A tyrosine on a helix, flanked by a methionine, stood out in a glutamate-rich patch of the target, an HPr domain-containing protein from Alkalibacillus.

Target sequence: MKEIYTETIQLENQLTMYEILSLHEYSQTVDGDFYFITEHGVVAPRNLPKLVSTFLTLDETSELKVVIEGYDVNQIFTDIKECIKEEEAEKVALV

Starting nanobody: QVQLQESGGGLVQAGGSLRLSCAASGNTFRINMMGWYRQAPGKEREFVAAITLYGYTDYADSVKGRFTISRDNAKNTVYLQMNSLKPEDTAVYYCASRPRRYWGQGTQVTVSS

The two are predicted to dock like this:
């Protein structure tokens, strides 16, 4: 049974073109659908021109609402965060 | 669960070439990007090259023009062609994937002067 999941992501930096393209490509391979609700409107990631223009014009601290529909919505949300979030990958724990 | 297996590392003289391979196995359904990172002794891991599912590429400035990343989606394999190797390219080279970050175990590349 398909589920609908809505969650908010707080952006800390403007997305790079590479991150935007990663979201676009992910949307084409995922078993589900998702879209973003922003201050500038609603954008589906499969619409690459609008995805690019929307994310390049957002303030770096913008709030981003994502709506996900699918069978594994929690994993889809995790994957979306991986596409748009770059933790410092190698904070070496000294322990 | 995804497993990444690097191969092709070794010892080579400066100016030489090596080709690294990274084969992905397991549940690769949602892996869009694959790429290469490297870590020299005592240094932080640094980005080398990445390629998206549909073939868009990005490179570190230090390797542009010398290294070429490619992929064979039928084999779930990514390649790094390294030409004009320099001693400063000596490092352990790691394959990585995104989303769902997975790392290979690394392959040693040693470039002698």
């Amino acid at each position: 049974m398909k589920e609908i999941y809505t969650e908010t992501i707080q952006l800390e930096n403007q997305l790079t073109m590479y991150e935007i393209l990663s979201l676009h490509e992910y949307s084409q391979t995922v078993d589900g659908d998702f879209y973003f609700i922003t201050e500038h409107g609603v954008v589906a990631p499969r619409n690459l021109p609008k995805l690019v223009s929307t994310f390049l014009t957002l303030d770096e601290t913008s709030e981003l609402k994502v709506v996900i529909e699918g069978y594994d919505v929690n994993q889809i949300f995790t994957d979306i965060k991986e596409c748009i979030k770059e933790e410092e990958a190698e904070k070496v724990a000294l322990v | 669960q995804v497993q990444l297996q690097e191969s092709g590392g070794g010892l080579v003289q400066a100016g030489g070439s090596l080709r690294l391979s990274c084969a992905a196995s397991g549940n690769t359904f949602r892996i869009n990007m694959m790429g290469w990172y490297r870590q020299a002794p005592g240094k932080e891991r640094e980005f080398v090259a990445a390629i998206t599912l549909y073939g868009y590429t990005d490179y570190a400035d230090s390797v542009k023009g010398r290294f070429t990343i490619s992929r064979d989606n039928a084999k779930n394999t990514v390649y790094l062609q390294m030409n004009s190797l320099k001693p400063e390219d000596t490092a352990v080279y790691y394959c990585a994937s995104r989303p769902r970050r997975y790392w290979g175990q690394g392959t040693q590349v040693t470039v002698s002067s």

Nothing was measured at the bench: every structure was predicted, and every effect was judged by computation. Residues were numbered sequentially along each chain, not by an antibody scheme. Each trial was built on and compared with the reference, the best design so far. The first reference was the starting nanobody, which the model could not place reliably on the target.

## Trial 1: N32R+R100Y

Binder Asn32 in CDR1 became arginine and Arg100 in CDR3 became tyrosine, with no dependable starting contacts for either. The variant was predicted to bind worse. It too lacked a reliable placement, so contacts offered no explanation.

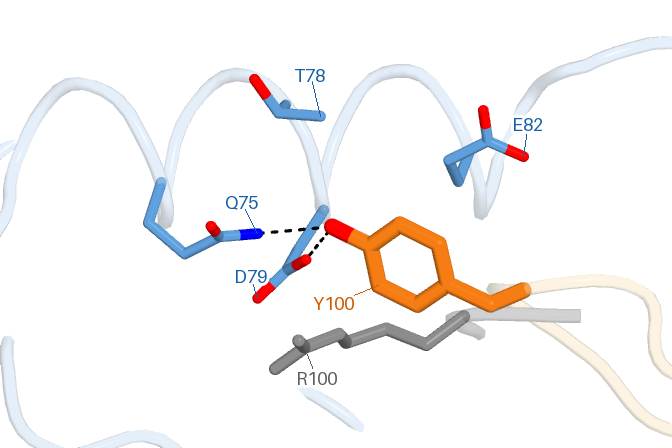
R100Y, with the old side chain in gray, the new one in orange, and target Gln75, Thr78, Asp79 and Glu82 in blue. The close-ups each come from a single predicted structure, whose polar contacts are dashed; only those that persist from model to model count as bonds in the text.

## Trial 2: R30Y+N32L

In CDR1, Arg30 became tyrosine and Asn32 became leucine, again without established contacts. This design outperformed the start in silico and became the reference. Both new side chains rested against target Tyr26 and Thr29, suggesting that this patch suited less polar partners, though neither replacement could be credited alone.

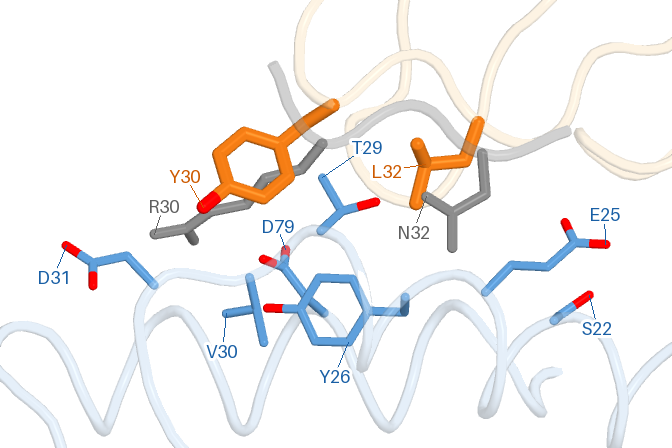
R30Y+N32L near target Glu25, Tyr26, Thr29 and Val30.

## Trial 3: Y30F+Y59M

Binder Tyr30, which lay against target Tyr26 and Thr29, lost its hydroxyl, while Tyr59 in CDR2, with no consistent contact, became methionine. Predicted binding was essentially unchanged, and the reference stayed. Phe30 kept both contacts and Met59 gained none, so the hydroxyl appeared dispensable.

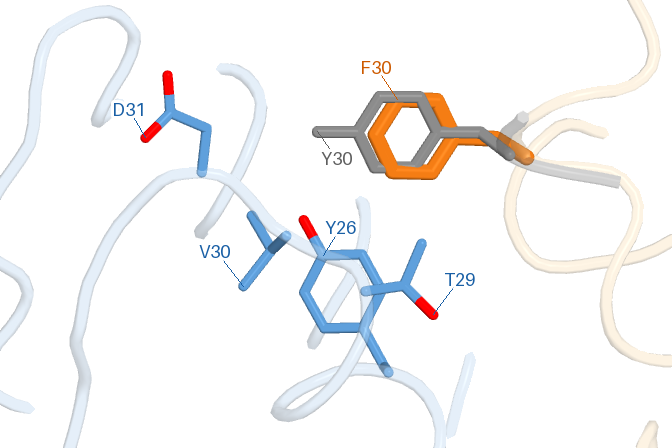
Y30F beside target Tyr26, Thr29, Val30 and Asp31.

## Trial 4: A50Y

Ala50 in CDR2, which touched target Tyr18, became tyrosine. By the model, the variant was far less likely to bind, and it was dropped. No trustworthy complex emerged, probably because an aromatic ring could not fit where a methyl group had sat.

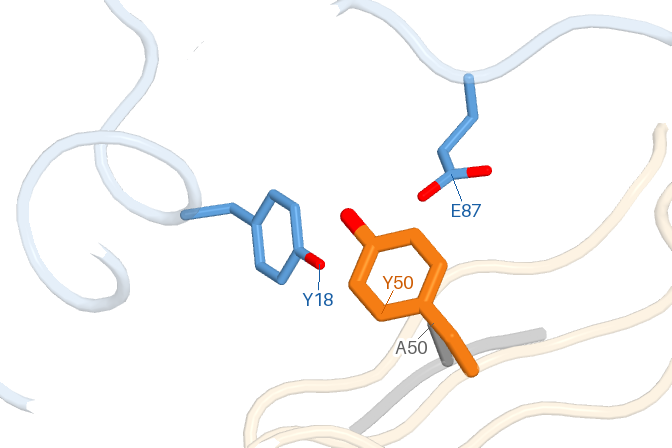
A50Y with target Tyr18 and Glu87.

## Trial 5: L32I+R100Y

Isoleucine replaced binder Leu32, which contacted target Tyr26 and Thr29. Tyrosine replaced binder Arg100, which lay along target Gln75 and formed a salt bridge with Asp79. The pair underperformed heavily in silico and was discarded. The binding mode became uncertain; the lost charge pair, the shifted side-chain branch, or both may have been responsible.

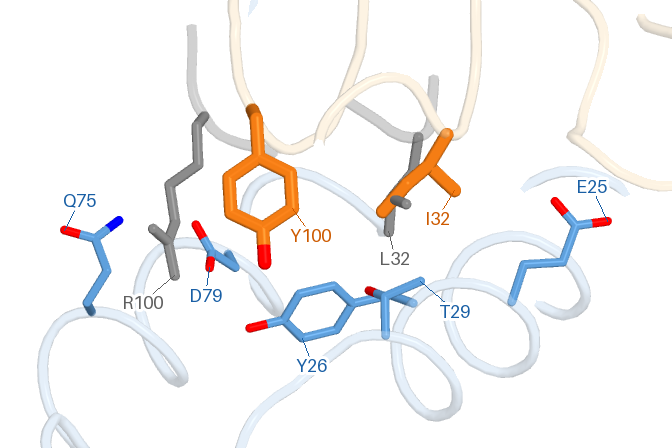
L32I+R100Y with target Tyr26, Thr29, Gln75 and Asp79.

## Trial 6: M33Q

Met33 in CDR1, in contact with target Tyr18, Ser22 and Cys83, became glutamine. The design was predicted to bind far better and became the reference. Gln33 kept the first two contacts and added a hydrogen bond to target Glu25. Binder Leu53 also settled against Glu25, while binder Arg98 stopped packing against target Glu87. Glutamine probably helped by offering the carboxylate a donor, which methionine lacks, at a similar reach.

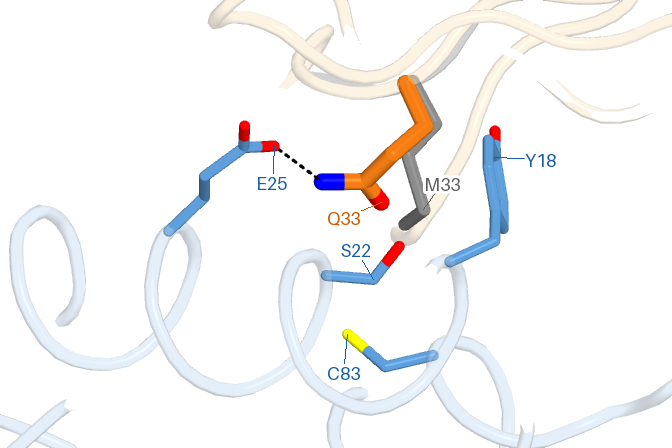
M33Q among target Tyr18, Ser22, Glu25 and Cys83.

## Trial 7: F29T+Y54G

Phe29 in CDR1, which leaned on target Thr29, became threonine. Glycine replaced Tyr54 in CDR2, which had hydrogen-bonded to target Gln28 and met Glu25 through packing and a backbone hydrogen bond. By the model, this design was more likely to bind, and both replacements were carried forward. Binder Thr29 only grazed target Thr29, and Gly54 kept just the backbone bond. The thinner contacts did not explain the gain, although glycine may have eased the loop's turn.

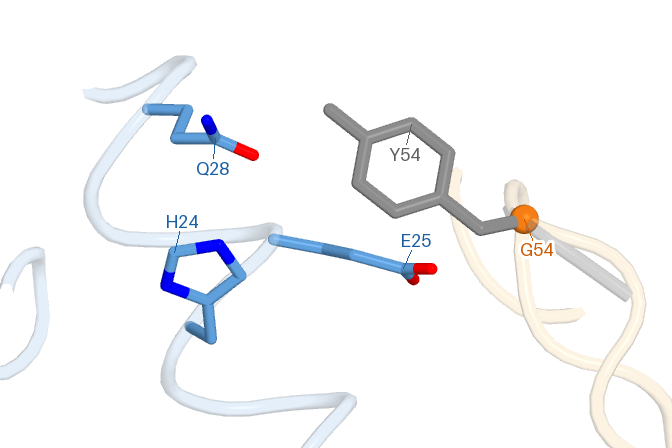
Y54G near target His24, Glu25 and Gln28.

## Trial 8: R101Y

Arg101 in CDR3, which only brushed target Glu87, became tyrosine. The variant underperformed in silico and was not kept. Tyr101 reached target Glu90, but binder Arg98 lost its packing against target Lys85. Removing a positive charge beside this acidic loop plausibly cost more than the ring supplied.

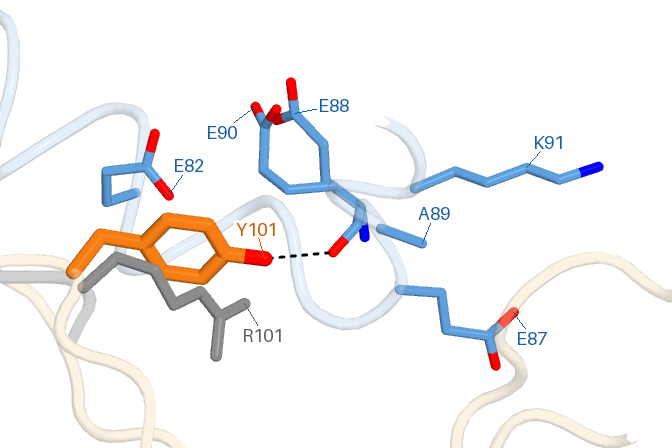
R101Y with target Glu82, Glu87 and Glu90.

## Trial 9: Y30K

Lysine replaced binder Tyr30, which by then covered target Tyr26, Thr29 and Val30. The result was predicted to bind worse, so tyrosine stayed. Lys30 traded that packing for a hydrogen bond to the backbone of target Thr29, and binder Arg98 again lost its packing against target Lys85. Together with the tolerance of phenylalanine, this suggested that the ring's broad surface mattered.

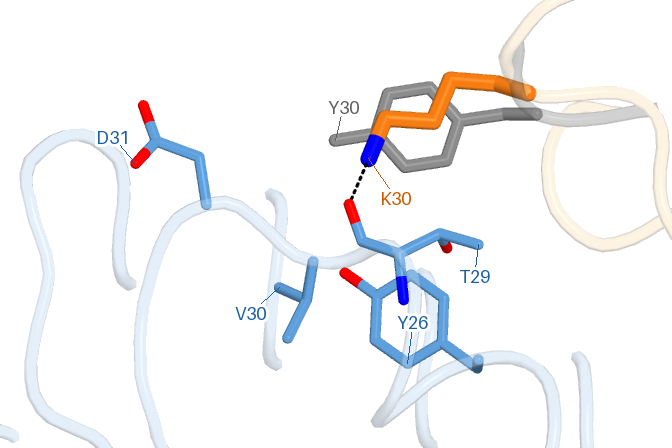
Y30K beside target Tyr26, Thr29 and Val30.

## Trial 10: L32I+T52D

Binder Leu32, against target Tyr26 and Thr29, became isoleucine. Thr52 in CDR2, which touched target Tyr18 and hydrogen-bonded to Glu25, became aspartate. The model rated the pair far less likely to bind, and the reference stood. No dependable placement remained. Aspartate may have repelled target Glu25, but its effect could not be separated from that of L32I.

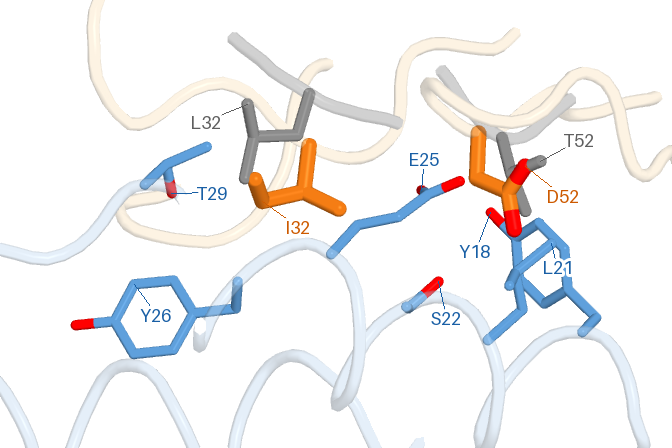
L32I+T52D with target Tyr18, Glu25, Tyr26 and Thr29.

## Trial 11: I51F+R98G

Ile51 in CDR2, in marginal contact with target Tyr18, became phenylalanine. Glycine replaced Arg98 in CDR3, which had hydrogen-bonded to the target backbone at Glu82 and Lys85 and formed a salt bridge with Glu87. This variant was predicted to bind far worse and was set aside. Its position on the target was unresolved. Losing arginine's polar network was a plausible cause, though the bulkier Phe51 could also have disturbed CDR2.

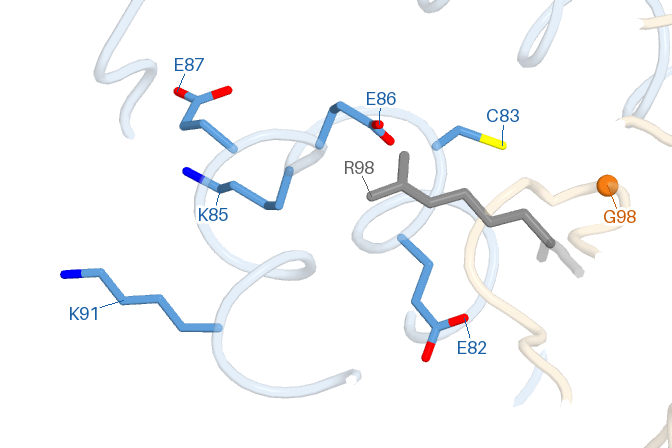
R98G near target Glu82, Lys85 and Glu87.

## Trial 12: Y56F

Tyr56 in CDR2, nestled against target Met17, Tyr18 and Leu21, became phenylalanine. The variant roughly matched the reference in silico and was not adopted. Phe56 retained the same partners, implying that this largely hydrophobic patch had little use for the hydroxyl.

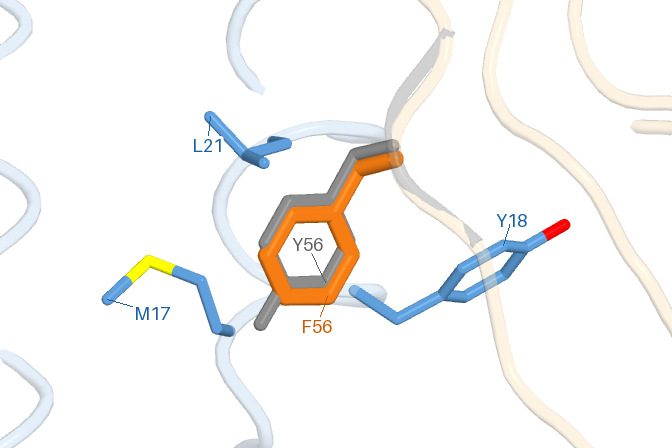
Y56F with target Met17, Tyr18 and Leu21.

## Trial 13: T52E+Y56I

Binder Thr52, the partner of target Tyr18 and Glu25, became glutamate. Binder Tyr56, on target Met17, Tyr18 and Leu21, became isoleucine. The design fell far below the reference in silico and was dropped. The model found no convincing complex. An acid beside target Glu25 was again suspect, but the missing ring could also have contributed.

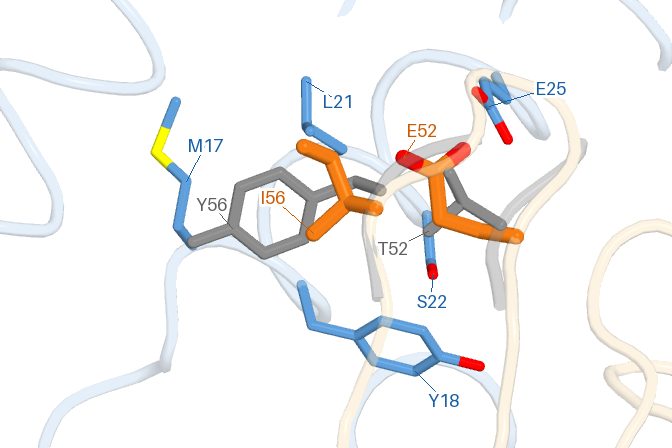
T52E+Y56I among target Met17, Tyr18, Leu21 and Glu25.

## Trial 14: T29L+P99Y

Binder Thr29, scarcely touching target Thr29, became leucine. Pro99 in CDR3, seated against target Tyr26 and Asp79, became tyrosine. By the model, binding became far less likely, and neither replacement was kept. The nanobody could no longer be positioned reliably. Proline may have shaped the loop between its two neighboring arginines, although this trial did not isolate it.

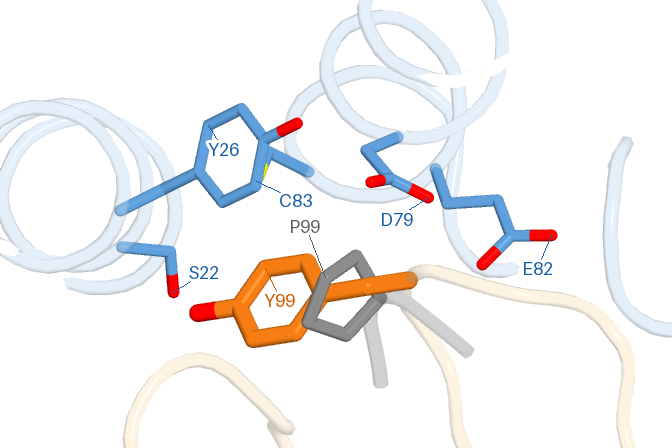
P99Y near target Tyr26, Asp79 and Glu82.

## Trial 15: Y30L+R98F

Leucine replaced binder Tyr30, which covered target Tyr26, Thr29 and Val30. Phenylalanine replaced binder Arg98, which engaged target Glu82, Lys85 and Glu87. The pair was predicted to bind worse, leaving the reference in place. Leu30 lost target Val30, and Phe98 merely skimmed target Glu82. Binder Arg101 gained a salt bridge to Glu82, but framework Tyr37 lost its hydrogen bond to target Glu87. The new charge pair apparently did not offset the losses.

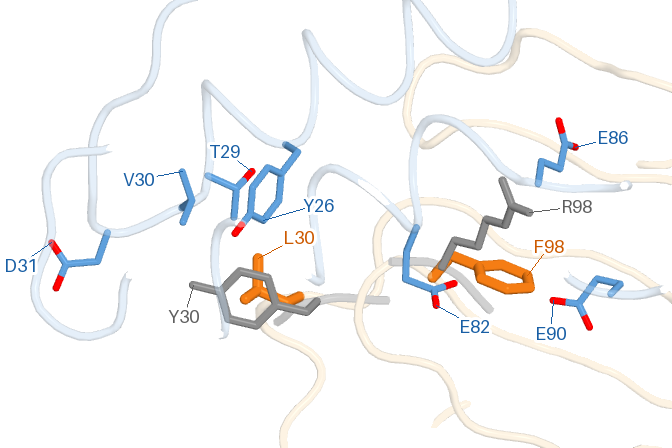
Y30L+R98F with target Tyr26, Thr29, Val30 and Glu82.

## Trial 16: Y56W

Binder Tyr56, against target Met17, Tyr18 and Leu21, became tryptophan. The variant was about as likely to bind, by the model, and the reference was retained. Trp56 met the same residues, so the patch seemed to accept a larger ring without rewarding it.

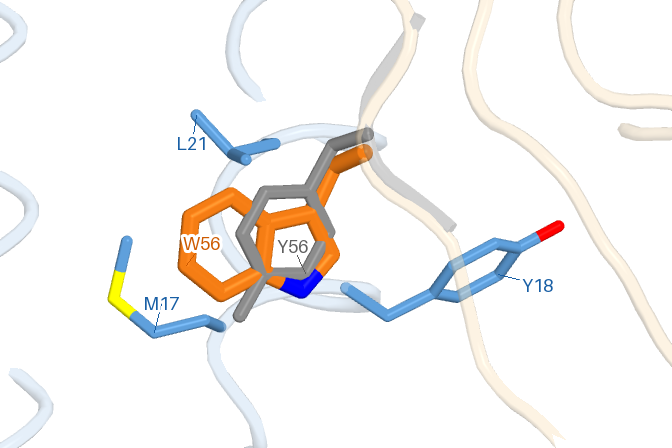
Y56W beside target Met17, Tyr18 and Leu21.

## What the predictions favored

The best design came from trial 7 and carried F29T+R30Y+N32L+M33Q+Y54G. It was predicted to bind far better than the start, with moderate confidence in the modelled interface.

Final sequence: QVQLQESGGGLVQAGGSLRLSCAASGNTTYILQMGWYRQAPGKEREFVAAITLGGYTDYADSVKGRFTISRDNAKNTVYLQMNSLKPEDTAVYYCASRPRRYWGQGTQVTVSS

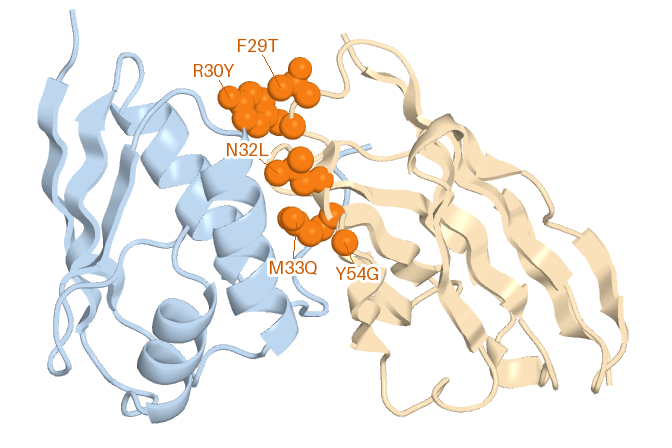
The whole final complex, with the target in pale blue, the binder in pale orange, and side chains that differ from the start as orange spheres.

Along the target helix, the predictions favored neutral hydrogen-bond donors around Glu25: binder Gln33, the clearest single gain, along with Thr52 and the backbone of Leu53 and Gly54. Packing flanked this polar center. An aromatic ring at binder position 30 and leucine at 32 covered target Tyr26 and Thr29, while tyrosine, phenylalanine or tryptophan at 56 covered target Met17, Tyr18 and Leu21. The small binder Ala50 also sat against Tyr18.

Across the target's acidic stretch, the predictions favored a positive CDR3, with Arg98 paired to target Glu87, Arg100 paired to target Asp79, Pro99 between them and Arg101 nearby. Framework Tyr37 and Phe47 also met target Glu87, and Arg45 reached target Val92.

Single replacements argued against a bulky ring at binder position 50, lysine at 30 and tyrosine at 101. Paired replacements argued, less conclusively, against acids at 52, isoleucine or arginine at 32, and giving up Arg98, Pro99 or Arg100.